The starting design is a 66-residue minibinder, two helices joined by a loop, and the prediction finds no reliable placement for it on its target, a HAD-IB family phosphatase from Stomatobaculum. Every structure and effect described here comes from a computed model of the interface, not from measurement.

Target sequence: MNVYDFDGTIYRGDSSIDFFVYCLKHYPKTILGMPKFAVCCILYKMKKISKKELKETYFRFLTQINDIEGCVQDFWNQHESNIKEWYLEQRDETDVIITASPEFLISVICERLGIQSLIATKVDFSTGQFLSENCHGEEKVKRFRQRFPNAIPAAFYSDSLSDSPMAKLADRAFFISGDKCREWPENET

Starting binder sequence: MRELRRFLRYLVLFPAALVLHVARRAVFRDDPGLFSPEPIREFFAMYRRFVREFDEFEDEEERRRQ

Predicted complex (target, then binder):
């Protein structure tokens, strides 16, 4: 099977950022959380809070959205065109999407694409709290091995070197930059 | 009046874009650099996108009212 990161890899841009902007247009009260989030960014840089705590503060805006499921559907109606064409040409139902982005958001586009397997950060959209560890770096490998204990990815695709742990797991790894694809730089030797 | 509302919206959008730019780089991409040429270009691209999307949204709302 082939394994793909989502944001920046098969999706043009950052879906969590795009979703927040979408919600800000339709639920302007979500801007009221931004001063607190800005303070938390400073605290994170000072190493006073964890990245998980910072992300939870970011997702607290979800509590201000009455119909989050409808909001996510409408979001993808307008943003599914950001799925990169090269992925649409090679996608297969056995593909695995592995991402730090929220499961409630990415599961909808996976369903529309016919992708059965998603490994993502679980976020409670009623509270903004994480129900799992942030699906990032080494945690991606841990989650992948738990879900597929006997599988080796035939190929892994990502736009970020933070995914090197997953890249080392795969038979082949590819680094994505925009629409350009090249061999993963760190494990070629 | 419309121009004053548009100006005030741009003032609010600038700090919102800055916070989201920091979030994109630090939280979602693990790339915390802020002051090299590439992050600065990305910030202004995001800000221009915000301004365009809100102008288009406001224009659509005005058409629906007429």
């Amino acid at each position: 099977m082939n394994v793909y990161d989502f944001d920046g890899t098969i999706y043009r841009g950052d879906s969590s950022i795009d979703f927040f902007v979408y919600c800000l247009k339709h639920y302007p009260k979500t801007i009221l959380g931004m001063p607190k989030f800005a303070v938390c960014c400073i605290l994170y840089k000072m190493k006073k809070i964890s990245k998980k705590e910072l992300k939870e503060t970011y997702f607290r805006f979800l509590t201000q959205i009455n119909d989050i499921e409808g909001c996510v559907q409408d979001f993808w109606n307008q943003h599914e065109s950001n799925i990169k064409e090269w992925y649409l040409e090679q996608r297969d139902e056995t593909d695995v999407i592995i991402t730090a982005s929220p499961e409630f958001l990415i599961s909808v586009i996976c369903e529309r694409l016919g992708i059965q397997s998603l490994i993502a950060t679980k976020v409670d959209f009623s509270t903004g709290q994480f129900l799992s560890e942030n699906c990032h770096g080494e945690e991606k490998v841990k989650r992948f091995r738990q879900r597929f204990p006997n599988a080796i990815p035939a190929a892994f695709y990502s736009d970020s070197l933070s995914d090197s742990p997953m890249a080392k797991l795969a038979d082949r790894a590819f680094f994505i930059s925009g629409d350009k694809c090249r061999e993963w730089p760190e494990n070629e030797t | 009046m419309r121009e004053l509302r548009r100006f005030l919206r741009y003032l609010v959008l600038f700090p919102a874009a800055l916070v989201l730019h920091v979030a994109r780089r630090a939280v979602f991409r693990d790339d915390p650099g802020l002051f090299s040429p590439e992050p600065i270009r990305e910030f202004f691209a995001m800000y221009r996108r915000f301004v365009r999307e809100f102008d288009e949204f406001e224009d659509e709302e005005e058409r629906r009212r007429q």

Each variant is made from the best design so far and compared with it. Residues belong to the binder unless identified as the target's.

What happens when Ala16Val in the first helix is combined with Phe50Val in the second?

Result: Predicted binding is much stronger, and both replacements are kept. The binder now takes a defined position, with Val16 against target Ile31 and Met34 and Val50 just grazing target Val21. Valine may fill a nonpolar patch better than alanine, or the bulky Phe50 may have obstructed docking; their effects cannot be separated here.

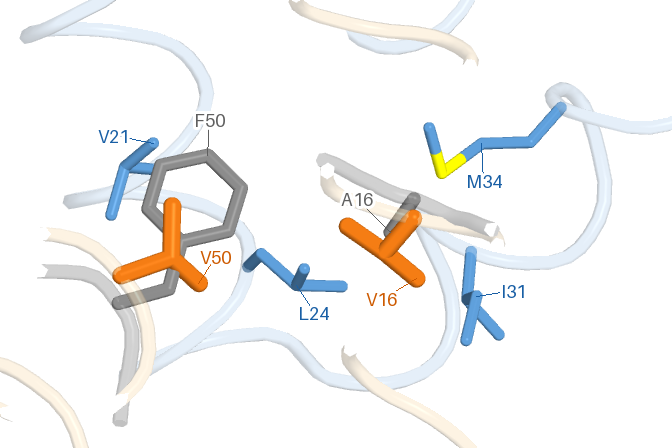
Ala16Val and Phe50Val, with old side chains in gray, new ones in orange, and target Val21, Leu24, Ile31 and Met34 in blue. Only one of the repeated predictions is pictured each time, with dashes for its possible hydrogen bonds; the text counts only contacts that most of the models share.

How does Glu53Tyr, in the second helix, fare?

Result: This variant comes out far behind in the prediction. Glu53 forms a salt bridge with target Lys25, whereas the tyrosine version has no dependable placement at all. A neutral ring cannot reproduce the charge pairing, which probably helps anchor this helix. Glu53 stays.

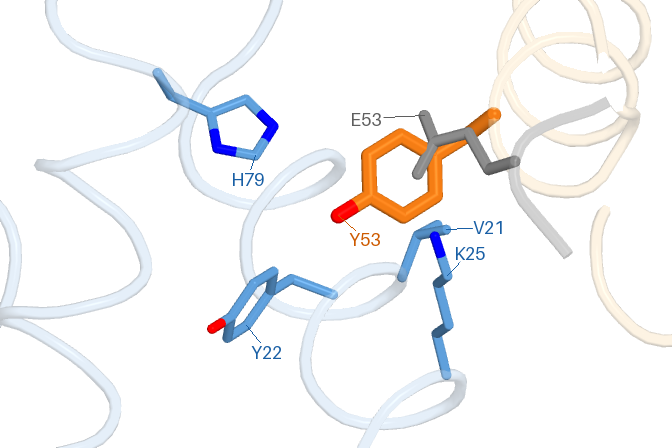
Glu53Tyr with target Val21, Tyr22, Lys25 and His79.

What does Pro39Ala, also in the second helix, do?

Result: Computed binding goes up sharply, and Ala39 is carried forward. Neither residue makes lasting contact with the target, so contacts do not explain the gain. Alanine suits a helix better than proline and may steady the binder's own fold.

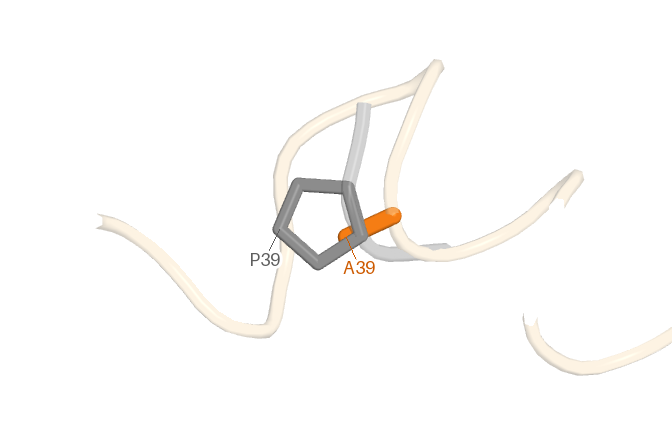
Pro39Ala, with no target residue near enough to draw.

What follows from Leu34Pro in the loop together with Phe54Leu in the second helix?

Result: The pair is predicted to be very damaging and is dropped. Phe54 rests on target Leu24 and Lys25, while leucine reaches only the lysine. Position 34 has no consistent target contact either way, but proline could reshape the loop. Nearby contacts do shift: Phe28 leaves target Ser16 and Phe59, and Arg24 stops packing against target Asp14. New hydrogen bonds, from the Val27 backbone to target Lys51 and from Arg29 to the backbone of target Asp7, apparently do not compensate.

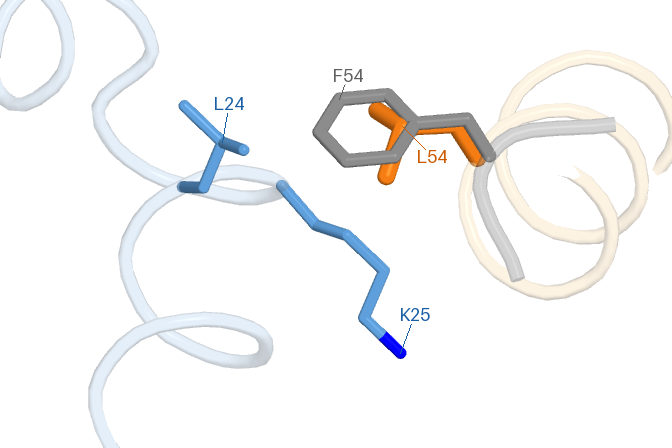
Phe54Leu beside target Leu24 and Lys25.

What is the effect of Val12Ala and Phe28Met, both in the first helix?

Result: Predicted binding is weaker, so neither is kept. Phe28 nestles among target Ser16, Ile17, Lys55, Tyr58 and Phe59, and of these methionine retains only Tyr58. A flexible chain probably fills this site less well than a broad ring, although position 12 also loses a glancing contact with target Ile31.

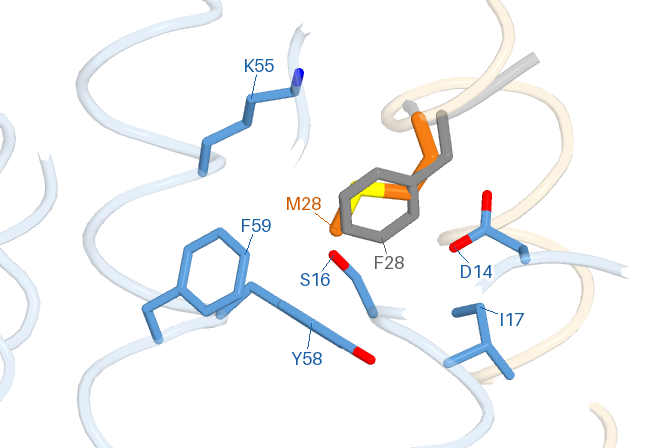
Phe28Met with target Ser16, Ile17, Lys55, Tyr58 and Phe59.

How does the design respond to Phe28Pro and Arg29His, where the first helix meets the loop?

Result: Computed binding goes down steeply, and the variant is set aside. The binder no longer has a settled position. Proline removes the ring and may distort the helix end, while the shorter, mostly neutral histidine is unlikely to sustain Arg29's salt bridges to target Asp14 and Asp159. Either could be responsible.

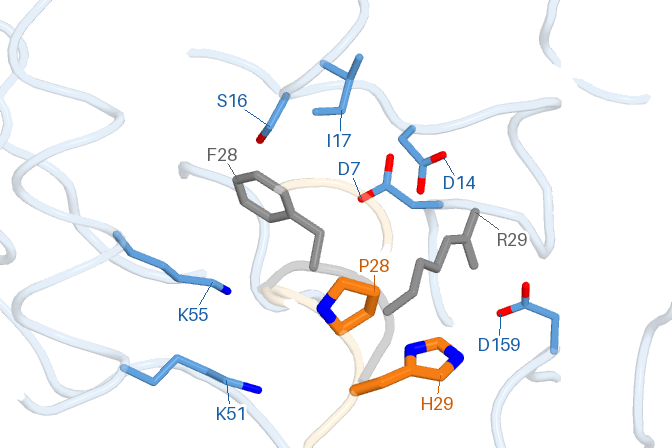
Phe28Pro and Arg29His laid onto the earlier design's pose, with target Asp14, Ser16, Ile17, Lys55 and Asp159.

What about Tyr10Arg and Ala26Gln in the first helix?

Result: This variant comes out ahead in the prediction and becomes the best design so far. Ala26 only brushes target Tyr44 and Lys51, whereas the longer, polar glutamine forms a hydrogen bond with target Lys45. That bond is a plausible source of the gain, though Tyr10Arg, with no stable target contact before or after, may contribute indirectly.

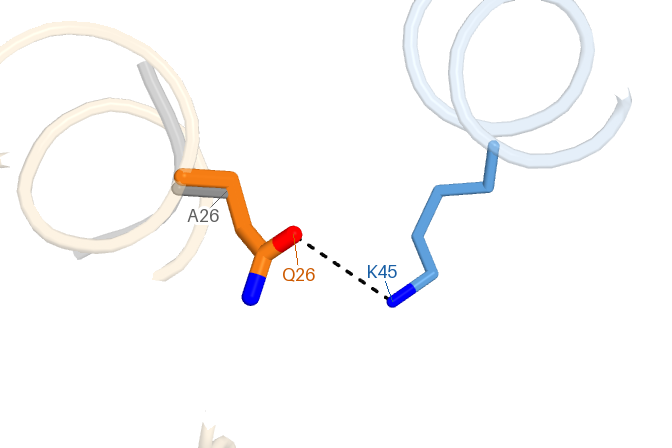
Ala26Gln with target Lys45.

What does reversing a loop charge with Arg29Glu do?

Result: The replacement is computed to be highly unfavorable, and Arg29 remains. Its salt bridges to target Asp14 and Asp159 vanish, and glutamate, presumably repelled by these acids, finds no regular partner. Arg24 also loses its hold on target Asp14, and target Ile17 touches Leu20 in place of Met46.

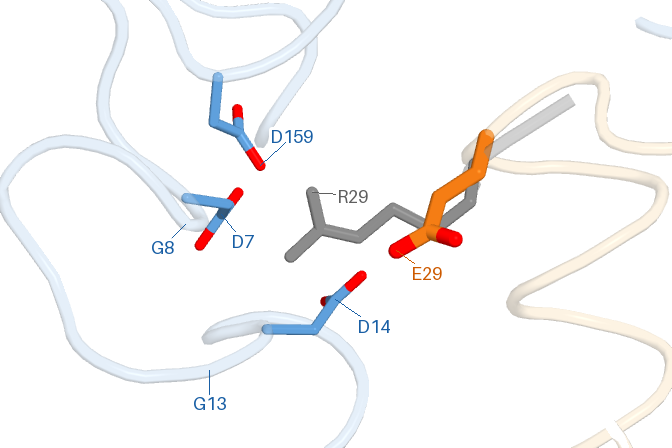
Arg29Glu with target Asp7, Asp14 and Asp159.

How do Arg24Trp in the first helix and Phe57Ala in the second perform together?

Result: Predicted binding is far weaker, and both are discarded. Tryptophan lies against target Asp14 and Ile17 as arginine does, but cannot form the salt bridge to the aspartate. Alanine gives up Phe57's contacts with target Lys25 and His26. Arg29's salt bridges and Val16's contact with target Met34 also disappear, so the loss may have several sources.

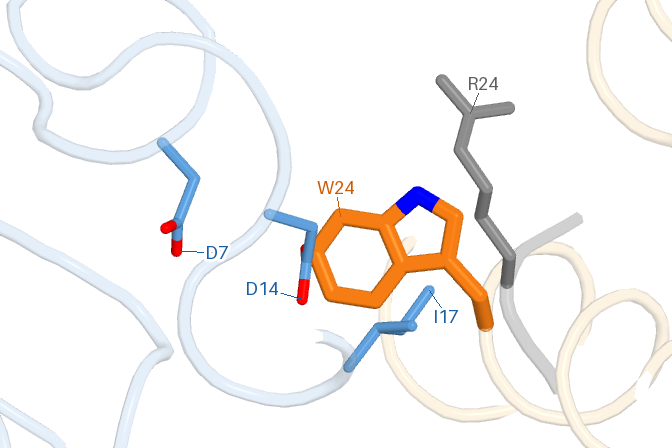
Arg24Trp with target Asp7, Asp14 and Ile17.

What comes of pairing Arg24Met with Phe28Asp in the first helix?

Result: The pair falls far behind in the prediction and is not retained. Methionine preserves the packing at position 24 but lacks the charge for target Asp14. Asp28 trades the ring's broad contact for a salt bridge to target Lys55, while bringing a negative charge close to target Asp14. Arg29 loses its salt bridges as well. Fresh contacts, including Val19 with target Ala38 and Leu20 with target Tyr58, do not appear to offset this.

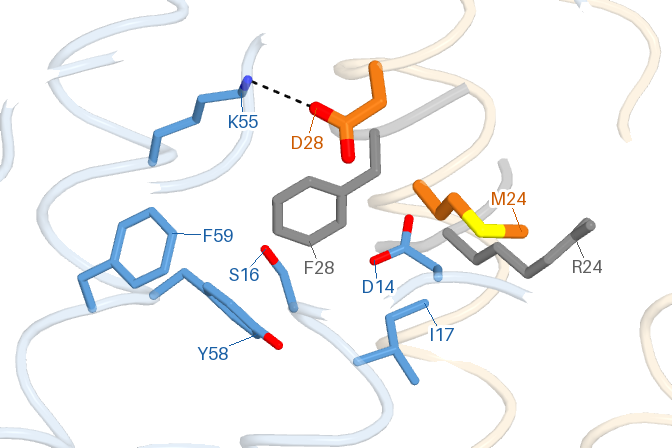
Phe28Asp and Arg24Met with target Asp14, Ile17, Lys55, Tyr58 and Phe59.

How does Val16Trp, in the first helix, affect the design?

Result: Computed binding goes down a long way, so Val16 stays. Tryptophan still touches target Ile31 and Met34 and adds target Pro35, so the contacts alone do not account for the drop. Its bulk may keep the helix from seating well.

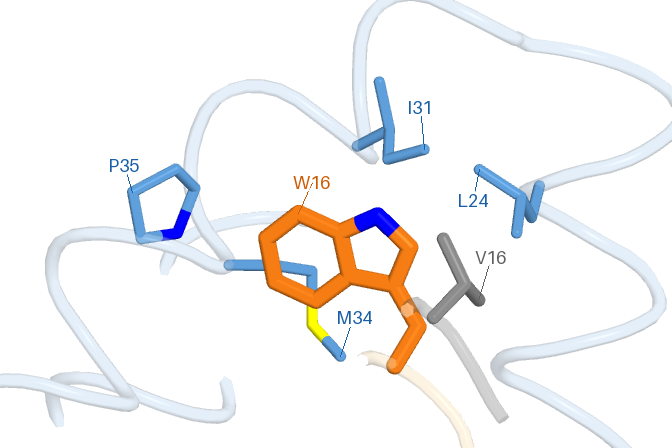
Val16Trp with target Leu24, Ile31, Met34 and Pro35.

What happens with Arg49Lys in the second helix?

Result: The replacement is predicted to be tolerated, with essentially no change, and the best design so far keeps Arg49. Both side chains form a salt bridge with target Asp18, suggesting that either positive group serves here.

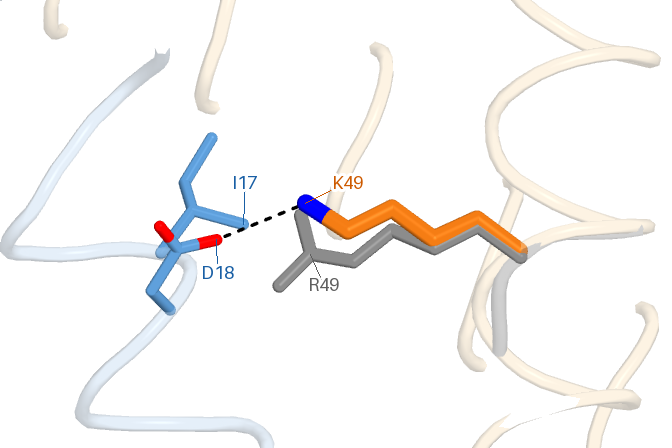
Arg49Lys with target Ile17 and Asp18.

What if Phe54Leu is combined with Leu18Phe in the first helix?

Result: The variant comes out about level in the prediction and is not adopted. Position 18 makes no persistent target contact with either residue, and Leu54 again keeps target Lys25 while losing target Leu24. This points to Leu34Pro as the likelier cause of the earlier drop with Phe54Leu, although the surrounding sequence differs.

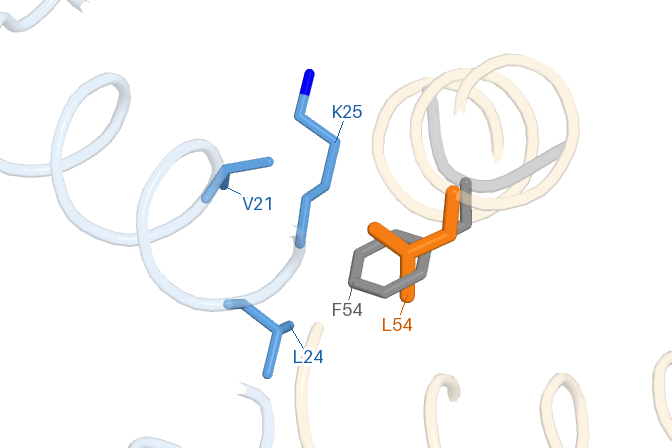
Phe54Leu with target Val21, Leu24 and Lys25.

How do Leu20Val in the first helix and Arg29Lys in the loop fare?

Result: Together they are computed to be strongly unfavorable, and neither is carried forward. Leu20 contacts target Phe20 and Met34, while valine contacts target Ile17 and Phe20. Lys29, though still positive, has a backbone hydrogen bond with target His136 in place of the salt bridges. Phe28 loses much of its packing, and Glu53 ends up near the like charge of target Asp18. Arginine's forked tip may span the target's aspartates better than lysine can, but Leu20Val could share the blame.

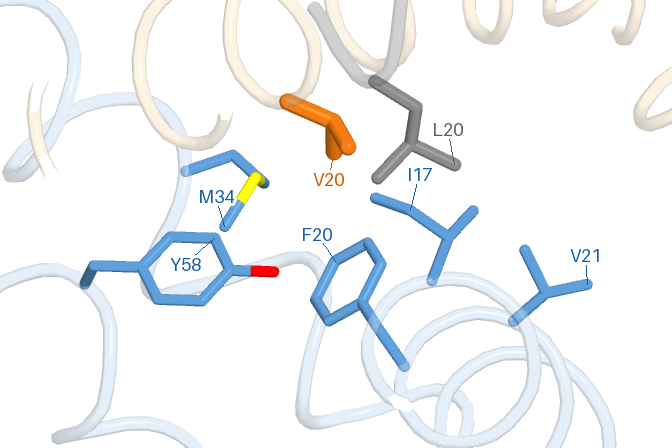
Leu20Val with target Ile17, Phe20, Val21, Met34 and Tyr58.

What does Arg24Phe, in the first helix, do on its own?

Result: Predicted binding is much weaker, and Arg24 is retained. The ring touches target Ser16 and Tyr58 as well as target Asp14 and Ile17, but the salt bridge is gone. Phe28 loses target Ile17, and Arg29 loses its salt bridges, as in every variant that replaces Arg24. Charge therefore seems to matter more here than added packing.

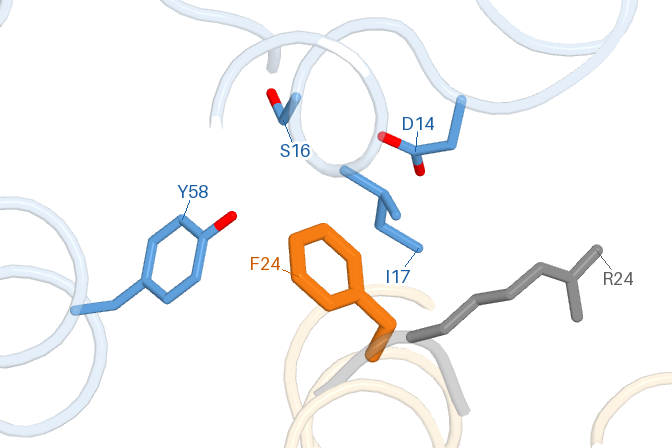
Arg24Phe with target Asp14, Ser16, Ile17 and Tyr58.

What is the outcome of Val16Asn in the first helix?

Result: It is predicted to be severely damaging, so valine stays. Asparagine keeps contact with target Ile31 but loses target Met34, and Phe28 parts from target Lys55. A polar amide probably suits this greasy patch poorly. Taken with the tryptophan result, this suggests that both size and nonpolar character count.

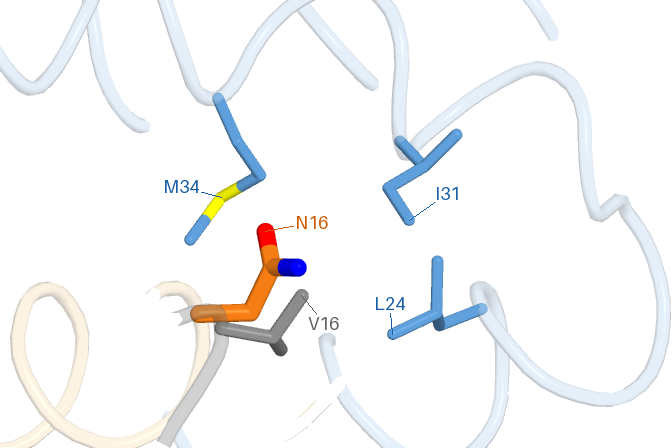
Val16Asn with target Leu24, Ile31 and Met34.

What do Arg29Asn and Asp30Ser do in the loop?

Result: Computed binding goes down, and the pair is left out. Asn29 merely skims target Asp14, with no salt bridges. Asp30 has a salt bridge to target Lys51 and a hydrogen bond to target His136, whereas serine offers only a hydrogen bond to that lysine. Arg24's salt bridge and Met46's contact with target Ile17 are also lost. The missing charge pairs probably explain the decline, though neither replacement is tested alone.

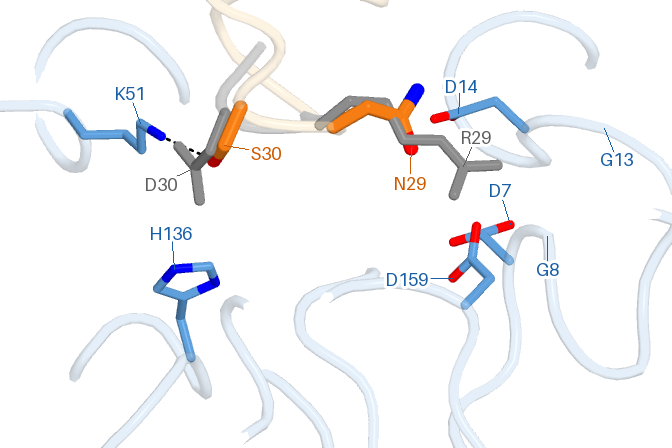
Arg29Asn and Asp30Ser with target Asp14, Lys51, His136 and Asp159.

Which design ranks highest overall?

The one carrying Tyr10Arg, Ala16Val, Ala26Gln, Pro39Ala and Phe50Val comes out far ahead of the start in the prediction, and its interface is modelled with confidence.

Its sequence: MRELRRFLRRLVLFPVALVLHVARRQVFRDDPGLFSPEAIREFFAMYRRVVREFDEFEDEEERRRQ

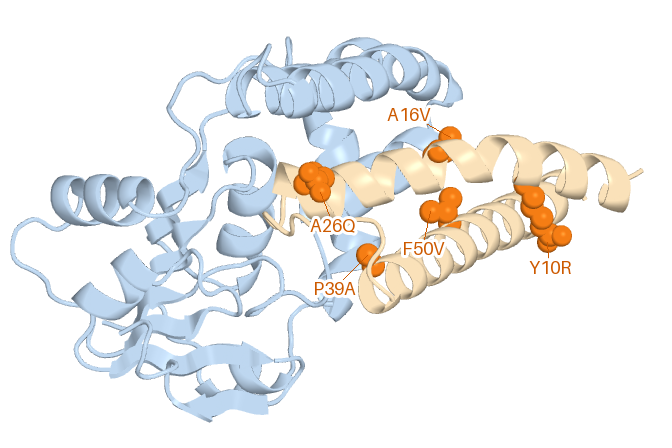
The whole final complex, with the target in pale blue, the binder in pale orange and side chains that differ from the start as orange spheres.

What does this target want from a binder?

The predictions favor a nonpolar face on the first helix: a compact valine at 16 for target Ile31 and Met34, and an aromatic Phe28 beside target Tyr58 and Phe59. Val19, Leu20, Val22, Ala23 and Val27 pack between them, while Gln26 reaches target Lys45.

They also favor complementary charges, above all Arg24 for target Asp14, Arg29 for target Asp14 and Asp159, and Glu53 for target Lys25. Asp30 pairs with target Lys51, and either arginine or lysine at 49 with target Asp18. The second helix does better with alanine than proline at 39, and adds nonpolar contact through Met46, Phe57 and position 54, where leucine appears acceptable.

The predictions argue against neutral residues at 24 or 53, a very bulky or polar residue at 16, and an acid at 29. On the less direct evidence of paired replacements, they also disfavor other departures from Arg29, the loss of Phe28, and proline at 34.